Engineer: This site mixes exposed aromatic rings and small alanines with polar side chains and loop backbone. How does a binder cover the greasy parts while satisfying the polar ones? The target is a Myb/SANT-like DNA-binding domain-containing protein from Rhizophagus irregularis, possibly just one domain of it.

Target sequence: MAALVPFVPPPPPPFQWTINAARQLIAERRNLHQQFERIANRHHVNAWTIIANRVFAATGFAATSRQCSTKWNTLKRGYENLSRIINNNDDDILIISPNSFNRACFANMNDEFWLQTGNYY

Starting nanobody: QVQLVESGGGLVQAGGSLRLSCTASGYNGNFYAMAWYRQAPGKERELVAAILVNGVTGYADSVKGRFTISRDNTKNTVSLQMDSLKPEDTAVYYCNAIIADDETDTNEEFWGQGTQVTVSS

Computed backbone of the complex, before any changes:
């Protein structure tokens, strides 16, 4: 038997969100916002499971409930950072972050629904 | 080492039925998600149907009510029952499977080689 070094395939790439899946995540989080307001934090995993299932059903993008909640926090931070830059007298948002993930999702989040309480229109 | 093998494709008259099957080998666990995609000549590959390990399903609008996806977790098999077939369903159909790790941000994706479905008018 020849003494050969076995080929070890490279590890798979890190899990990466597409813009389409991220936009669906935002929409599904919006749809469940009232549940997040009404339920205790320890039960939020149930709402995130519903979101993960709906993102999967709509797009085929297979993210777990934890991956969805983590991405939502990243999207919120990205929105808040970009919103702050705009408010500091930057007149051309296209120059700031052309084609960035944060810019691609900005319009989907500019109603700031996660800051609102109750049913709004 | 993971291999997906499709079967059940062929030629069928419009209005007829086919059942596609895909069996995975080289993996001892349950895939988080399994799916069927299709690609017609000159078109992009599109999601047809998908199913999570917990049984949640999603369908493209063009196939809702006509196609049914199911999986057998004990055999790592996914099936697609295709009824009321139309000439526009003609495509190469691909099996897809996903291993997801809830604690790391890594998903691993596998594809079959495809099976031809041809629907004559």
């Amino acid at each position: 038997m020849a003494a050969l070094v076995p080929f070890v395939p490279p590890p798979p790439p890190p899990f990466q969100w597409t813009i389409n899946a991220a936009r669906q995540l935002i929409a599904e989080r919006r749809n469940l916002h009232q549940q997040f307001e009404r339920i205790a934090n320890r039960h939020h995993v149930n709402a995130w499971t519903i979101i993960a299932n709906r993102v999967f059903a709509a797009t085929g993008f297979a993210a777990t409930s934890r991956q969805c909640s983590t991405k939502w926090n990243t999207l919120k931070r990205g929105y808040e950072n970009l919103s702050r830059i705009i408010n500091n007298n930057d007149d051309d948002i296209l120059i700031i972050s052309p084609n960035s993930f944060n810019r691609a999702c900005f319009a989907n989040m500019n109603d700031e629904f996660w800051l609102q309480t109750g049913n709004y229109y | 080492q993971v291999q997906l093998v499709e079967s059940g494709g062929g030629l069928v008259q419009a209005g007829g039925s086919l059942r596609l099957s895909c069996t995975a080998s080289g993996y001892n666990g349950n895939f988080y998600a399994m799916a069927w995609y299709r690609q017609a000549p000159g078109k992009e590959r599109e999601l047809v149907a998908a199913i999570l390990v917990n049984g949640v399903t999603g369908y493209a609008d063009s196939v809702k009510g006509r196609f049914t996806i199911s999986r057998d977790n004990t055999k790592n098999t996914v099936s697609l029952q295709m009824d009321s077939l139309k000439p526009e369903d003609t495509a190469v159909y691909y099996c897809n499977a996903i291993i997801a790790d809830d604690e790391t941000d890594t998903n691993e994706e596998f594809w079959g080689q495809g099976t031809q479905v041809t629907v004559s008018s």

Analyst: We can take it swap by swap, comparing each trial with the baseline, the best design so far. All structures and binding effects here are computed, not measured, and may be mistaken. Numbering is sequential along each chain, with no antibody scheme.

Engineer: What does Y32M do in the binder's CDR1?

Analyst: It ranks lower. The tyrosine lies against target A62 and T64 and hydrogen-bonds to the backbone of A63. Methionine leaves no reliable binding pose, perhaps because it offers neither the ring nor the hydroxyl.

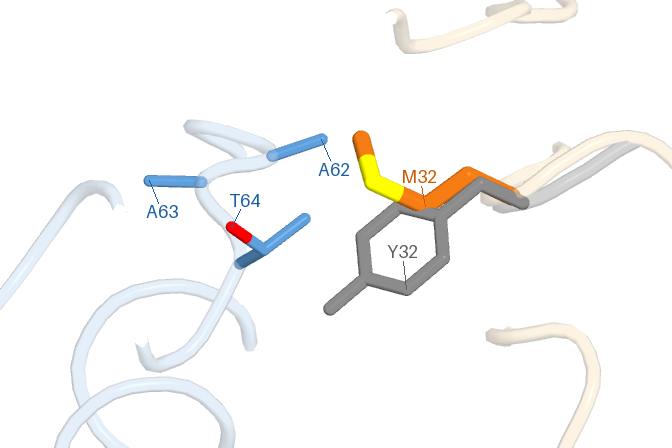
Y32M overlaid on the baseline pose, with the old side chain gray, the new one orange, and target A62, A63 and T64 blue. Each close-up shows one of several predicted models, with close polar atoms joined by dashes; the discussion ignores those that don't recur across predictions.

Engineer: And T104R, in CDR3?

Analyst: Predicted affinity rises, making this the baseline. Threonine has no consistent contact, and arginine only grazes target R66. Meanwhile, binder L52 loses its packing against target N53, and binder D105 against target F15. These contacts don't explain the gain.

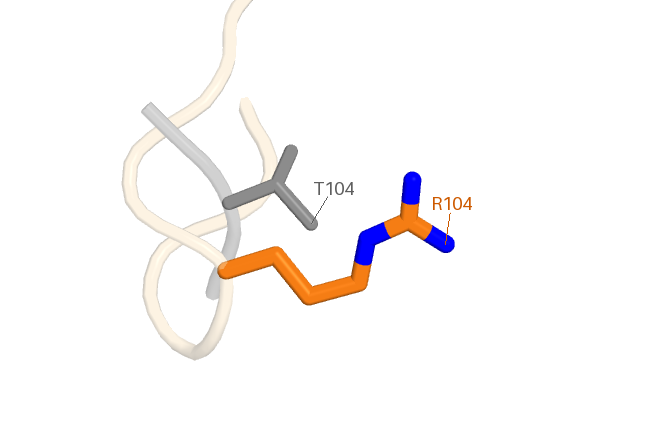
T104R, with no target residue near enough to draw.

Engineer: How does N54F fare in CDR2?

Analyst: It ranks far lower. The baseline asparagine hydrogen-bonds to target N53, whereas with phenylalanine the complex cannot be placed reliably. A large ring may not suit this polar spot on the helix.

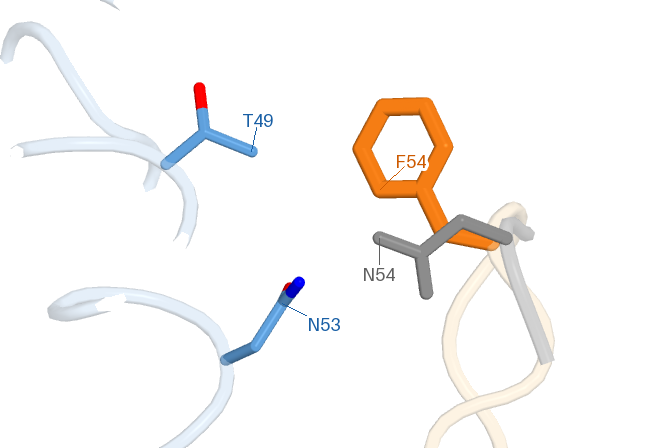
N54F beside target T49 and N53.

Engineer: What about Y32D?

Analyst: Predicted affinity falls sharply, and the pose becomes uncertain. Aspartate is probably too short to replace tyrosine's cover of target A62, A63 and T64, and its charge is costly to bury.

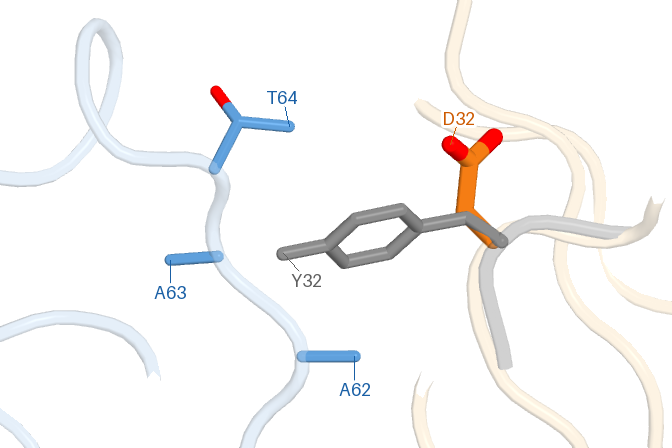
Y32D overlaid on the baseline pose near target A62, A63 and T64.

Engineer: What happens with F31P in CDR1?

Analyst: The design ranks lower. Neither residue keeps a contact with the target, so the cause is unclear. Proline restricts the backbone and might disturb neighboring binder Y32.

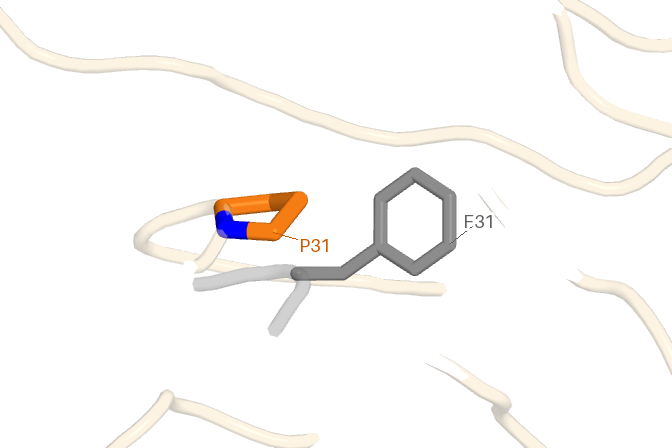
F31P, with no target residue within drawing range.

Engineer: And N54W?

Analyst: Predicted affinity falls steeply. The asparagine's hydrogen bond to target N53 gives way to an unsettled pose. Tryptophan can donate a hydrogen bond but fares like phenylalanine, which suggests that bulk is a problem here.

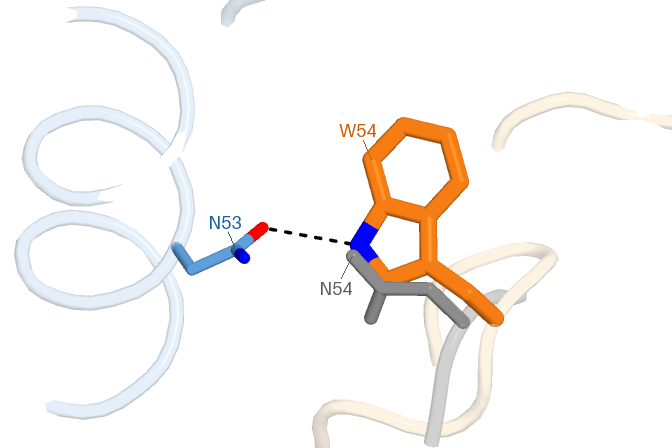
N54W beside target N53.

Engineer: What comes of N107Q in CDR3?

Analyst: It ranks higher and becomes the baseline. Like asparagine, glutamine rests against target F15 and hydrogen-bonds to Q67 and the backbone of A62. In addition, the backbone of binder T106 now bonds to target Q67. The extra methylene may let the loop settle better while keeping the amide's partners.

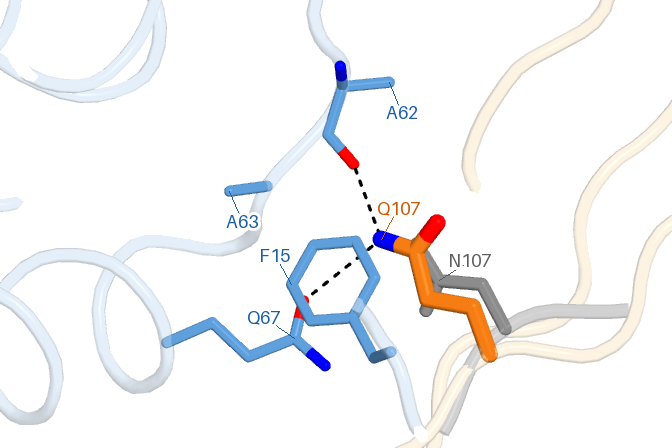
N107Q among target F15, A62, A63 and Q67.

Engineer: How about Y32V?

Analyst: That ranks much lower, with no dependable pose. Valine is hydrophobic, but lacks tyrosine's reach across target A62 to T64 and its hydroxyl for the A63 backbone. Together with methionine and aspartate, it suggests that neither greasiness nor polarity alone is enough.

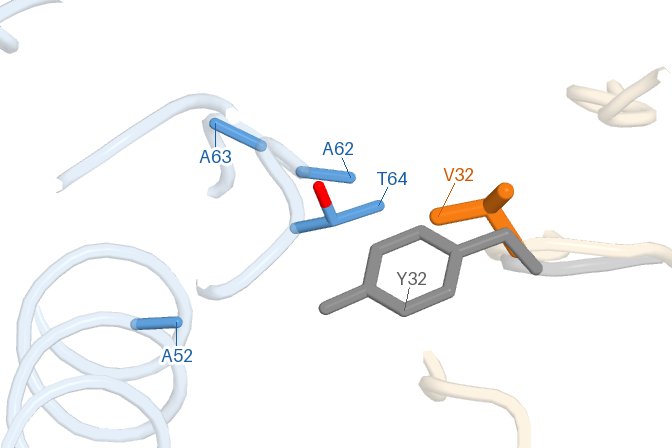
Y32V overlaid on the baseline pose near target A52, A62, A63 and T64.

Engineer: What does D105E do in CDR3?

Analyst: Predicted affinity falls a long way. Aspartate brushes target F15, Q67 and T70, while glutamate presses against T70 and hydrogen-bonds to it. However, the backbone bond from binder T106 to target Q67 disappears. The longer side chain may pull the loop out of position, so a new hydrogen bond need not be a net gain.

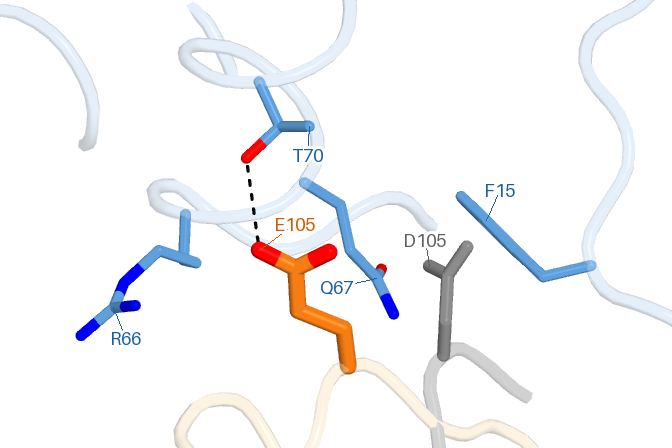
D105E near target F15, R66, Q67 and T70.

Engineer: And N28T, in CDR1?

Analyst: The ranking is essentially unchanged, so the baseline stays. Neither residue holds a target contact. Binder N54 loses its hydrogen bond to target N53 at no evident cost, which hints that the aromatic swaps there suffer more from size than from losing that bond.

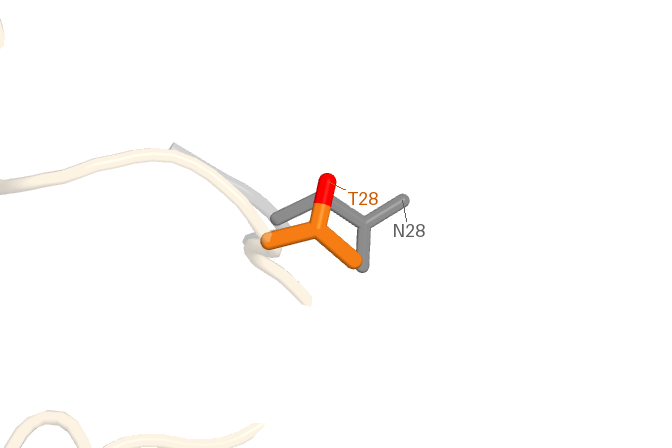
N28T with the old binder overlaid on the new pose and no target residue close enough to draw.

Engineer: What about A50W in CDR2?

Analyst: It ranks far lower. Alanine sits against the ring of target F56, and tryptophan yields no trustworthy pose. The small methyl group probably leaves room that the target's ring needs.

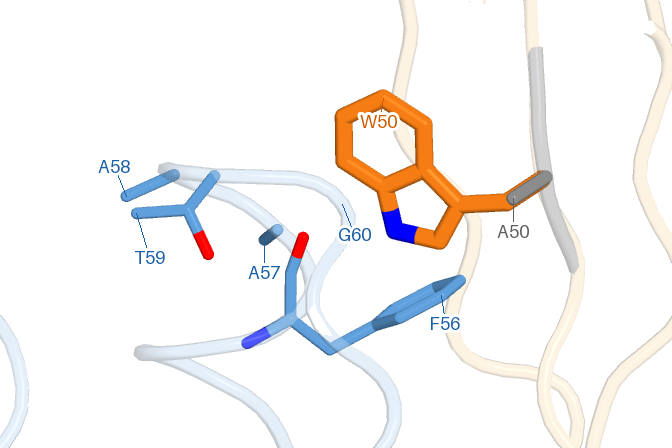
A50W overlaid on the baseline pose near target F56, A57, A58, T59 and G60.

Engineer: And L52Y, in the same loop?

Analyst: Predicted affinity falls heavily. Leucine also lies against target F56, and with tyrosine the docking is unresolved. A longer, rigid ring with a polar tip may not fit where the branched hydrocarbon does.

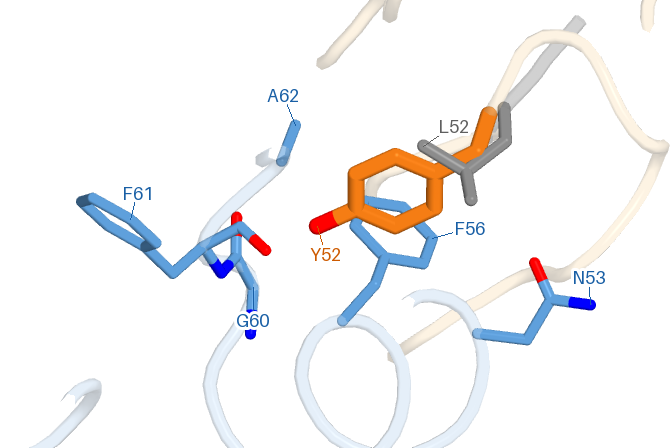
L52Y overlaid on the baseline pose near target N53, F56, G60, F61 and A62.

Engineer: How does I98T fare in CDR3?

Analyst: This one ranks lower. Isoleucine makes light contact with target A62, which the smaller, more polar threonine does not sustain. Even marginal hydrophobic cover may help, though isoleucine could also be supporting its own loop.

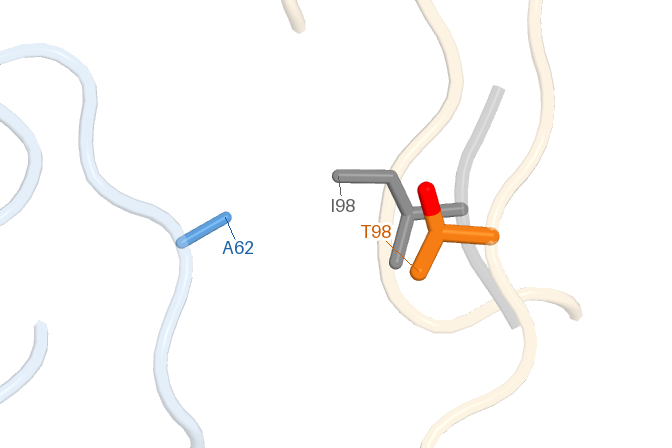
I98T near target A62.

Engineer: What follows from V56S in CDR2?

Analyst: A large fall in predicted affinity. The binder's valine nestles against target N53 and F56, while serine leaves the pose in doubt. Trading methyl groups for a hydroxyl probably removes useful nonpolar cover from the target's ring.

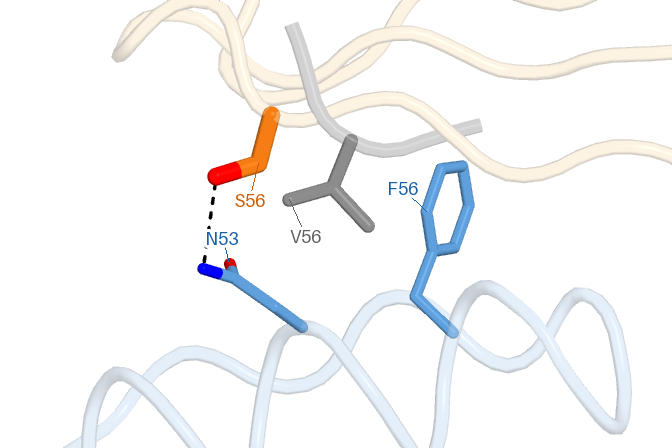
V56S beside target N53 and F56.

Engineer: And G58S, also in CDR2?

Analyst: It ranks far higher and is the new baseline. Glycine only skims target F56. Serine fits against target F56 and A57 and hydrogen-bonds to the backbone of F56, A57 and G60. The helix ends here, where backbone carbonyls typically lack partners, so a small hydroxyl plausibly helps cap it.

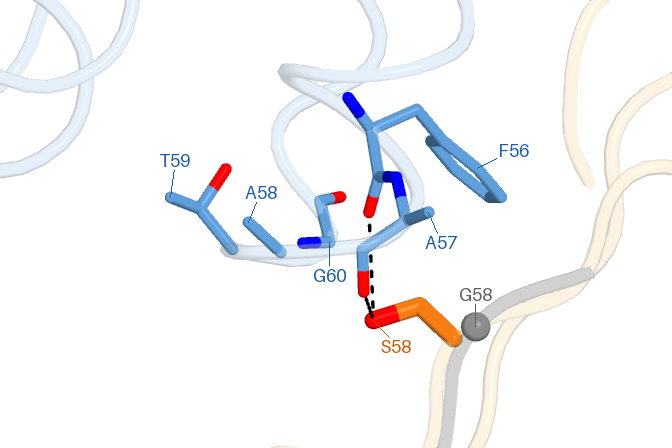
G58S beside target F56, A57, A58, T59 and G60.

Engineer: What does A33S do in CDR1?

Analyst: Predicted affinity holds about level, and the swap is not kept. Both residues only graze target F56 and A62. The hydroxyl apparently finds no partner, but is small enough to be tolerated.

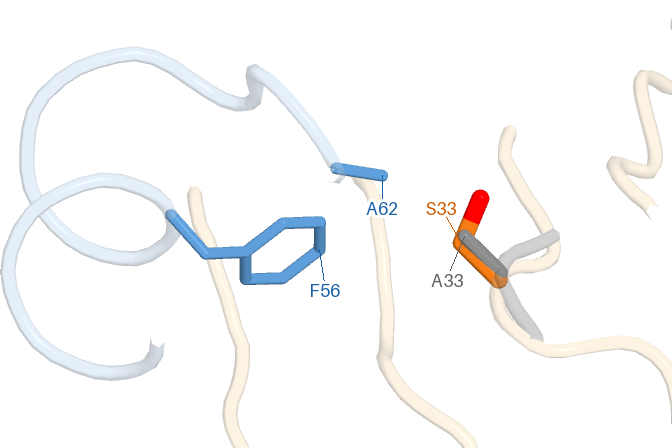
A33S near target F56 and A62.

Engineer: And T57V in CDR2?

Analyst: It ranks about the same, leaving the baseline in place. The similarly shaped threonine and valine both touch target F56 and A57 lightly, so the hydroxyl seems to matter little.

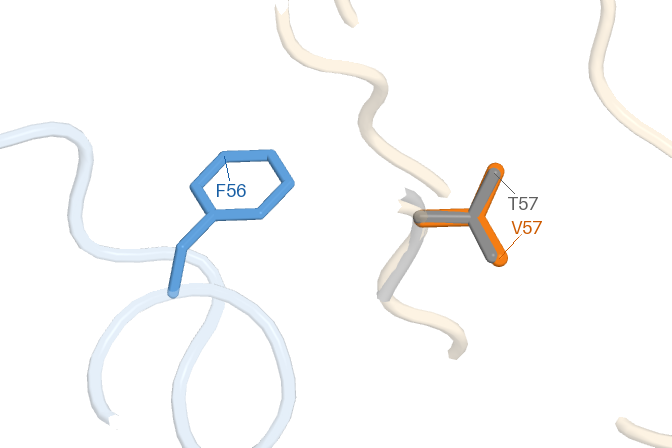
T57V near target F56.

Engineer: Which design comes out best overall?

Analyst: The one carrying T104R, N107Q and G58S. It ranks far higher than the start, though its predicted interface is only moderately confident.

Final nanobody: QVQLVESGGGLVQAGGSLRLSCTASGYNGNFYAMAWYRQAPGKERELVAAILVNGVTSYADSVKGRFTISRDNTKNTVSLQMDSLKPEDTAVYYCNAIIADDERDTQEEFWGQGTQVTVSS

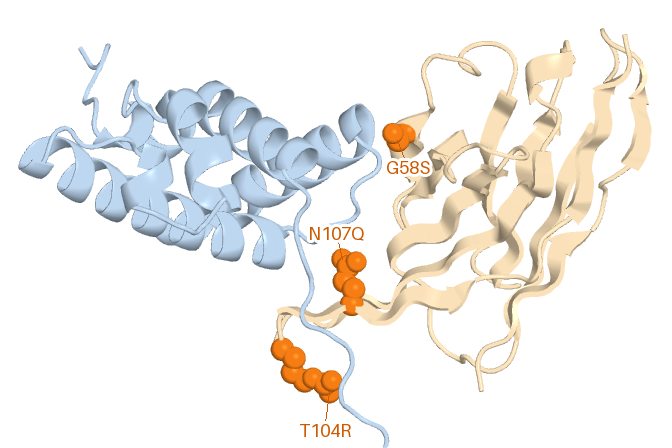
The final complex, with the target pale blue, the binder pale orange, and the side chains changed by T104R, N107Q and G58S as orange spheres.

Engineer: So what does this target want from a binder?

Analyst: The predictions favor compact nonpolar side chains around target F56, supplied by binder A50, L52 and V56. Beside them, they favor serine at binder position 58 for the backbone at the helix end, and a modest polar residue such as binder N54 facing target N53.

Along the target's A62 to T64 loop, they favor the ring and hydroxyl of binder Y32, with hydrophobic I98 nearby. Binder Q107 links target F15, A62 and Q67, helped by the backbone of binder T106. Binder D102 also contacts target T64 and R66, but no swap tests it, and R104 is favored for unclear reasons.

On the binder, the predictions argue against large aromatics at 50, 52 and 54, smaller polar residues at 56 and 98, proline at 31, lengthening D105 to glutamate, and giving up the tyrosine at 32.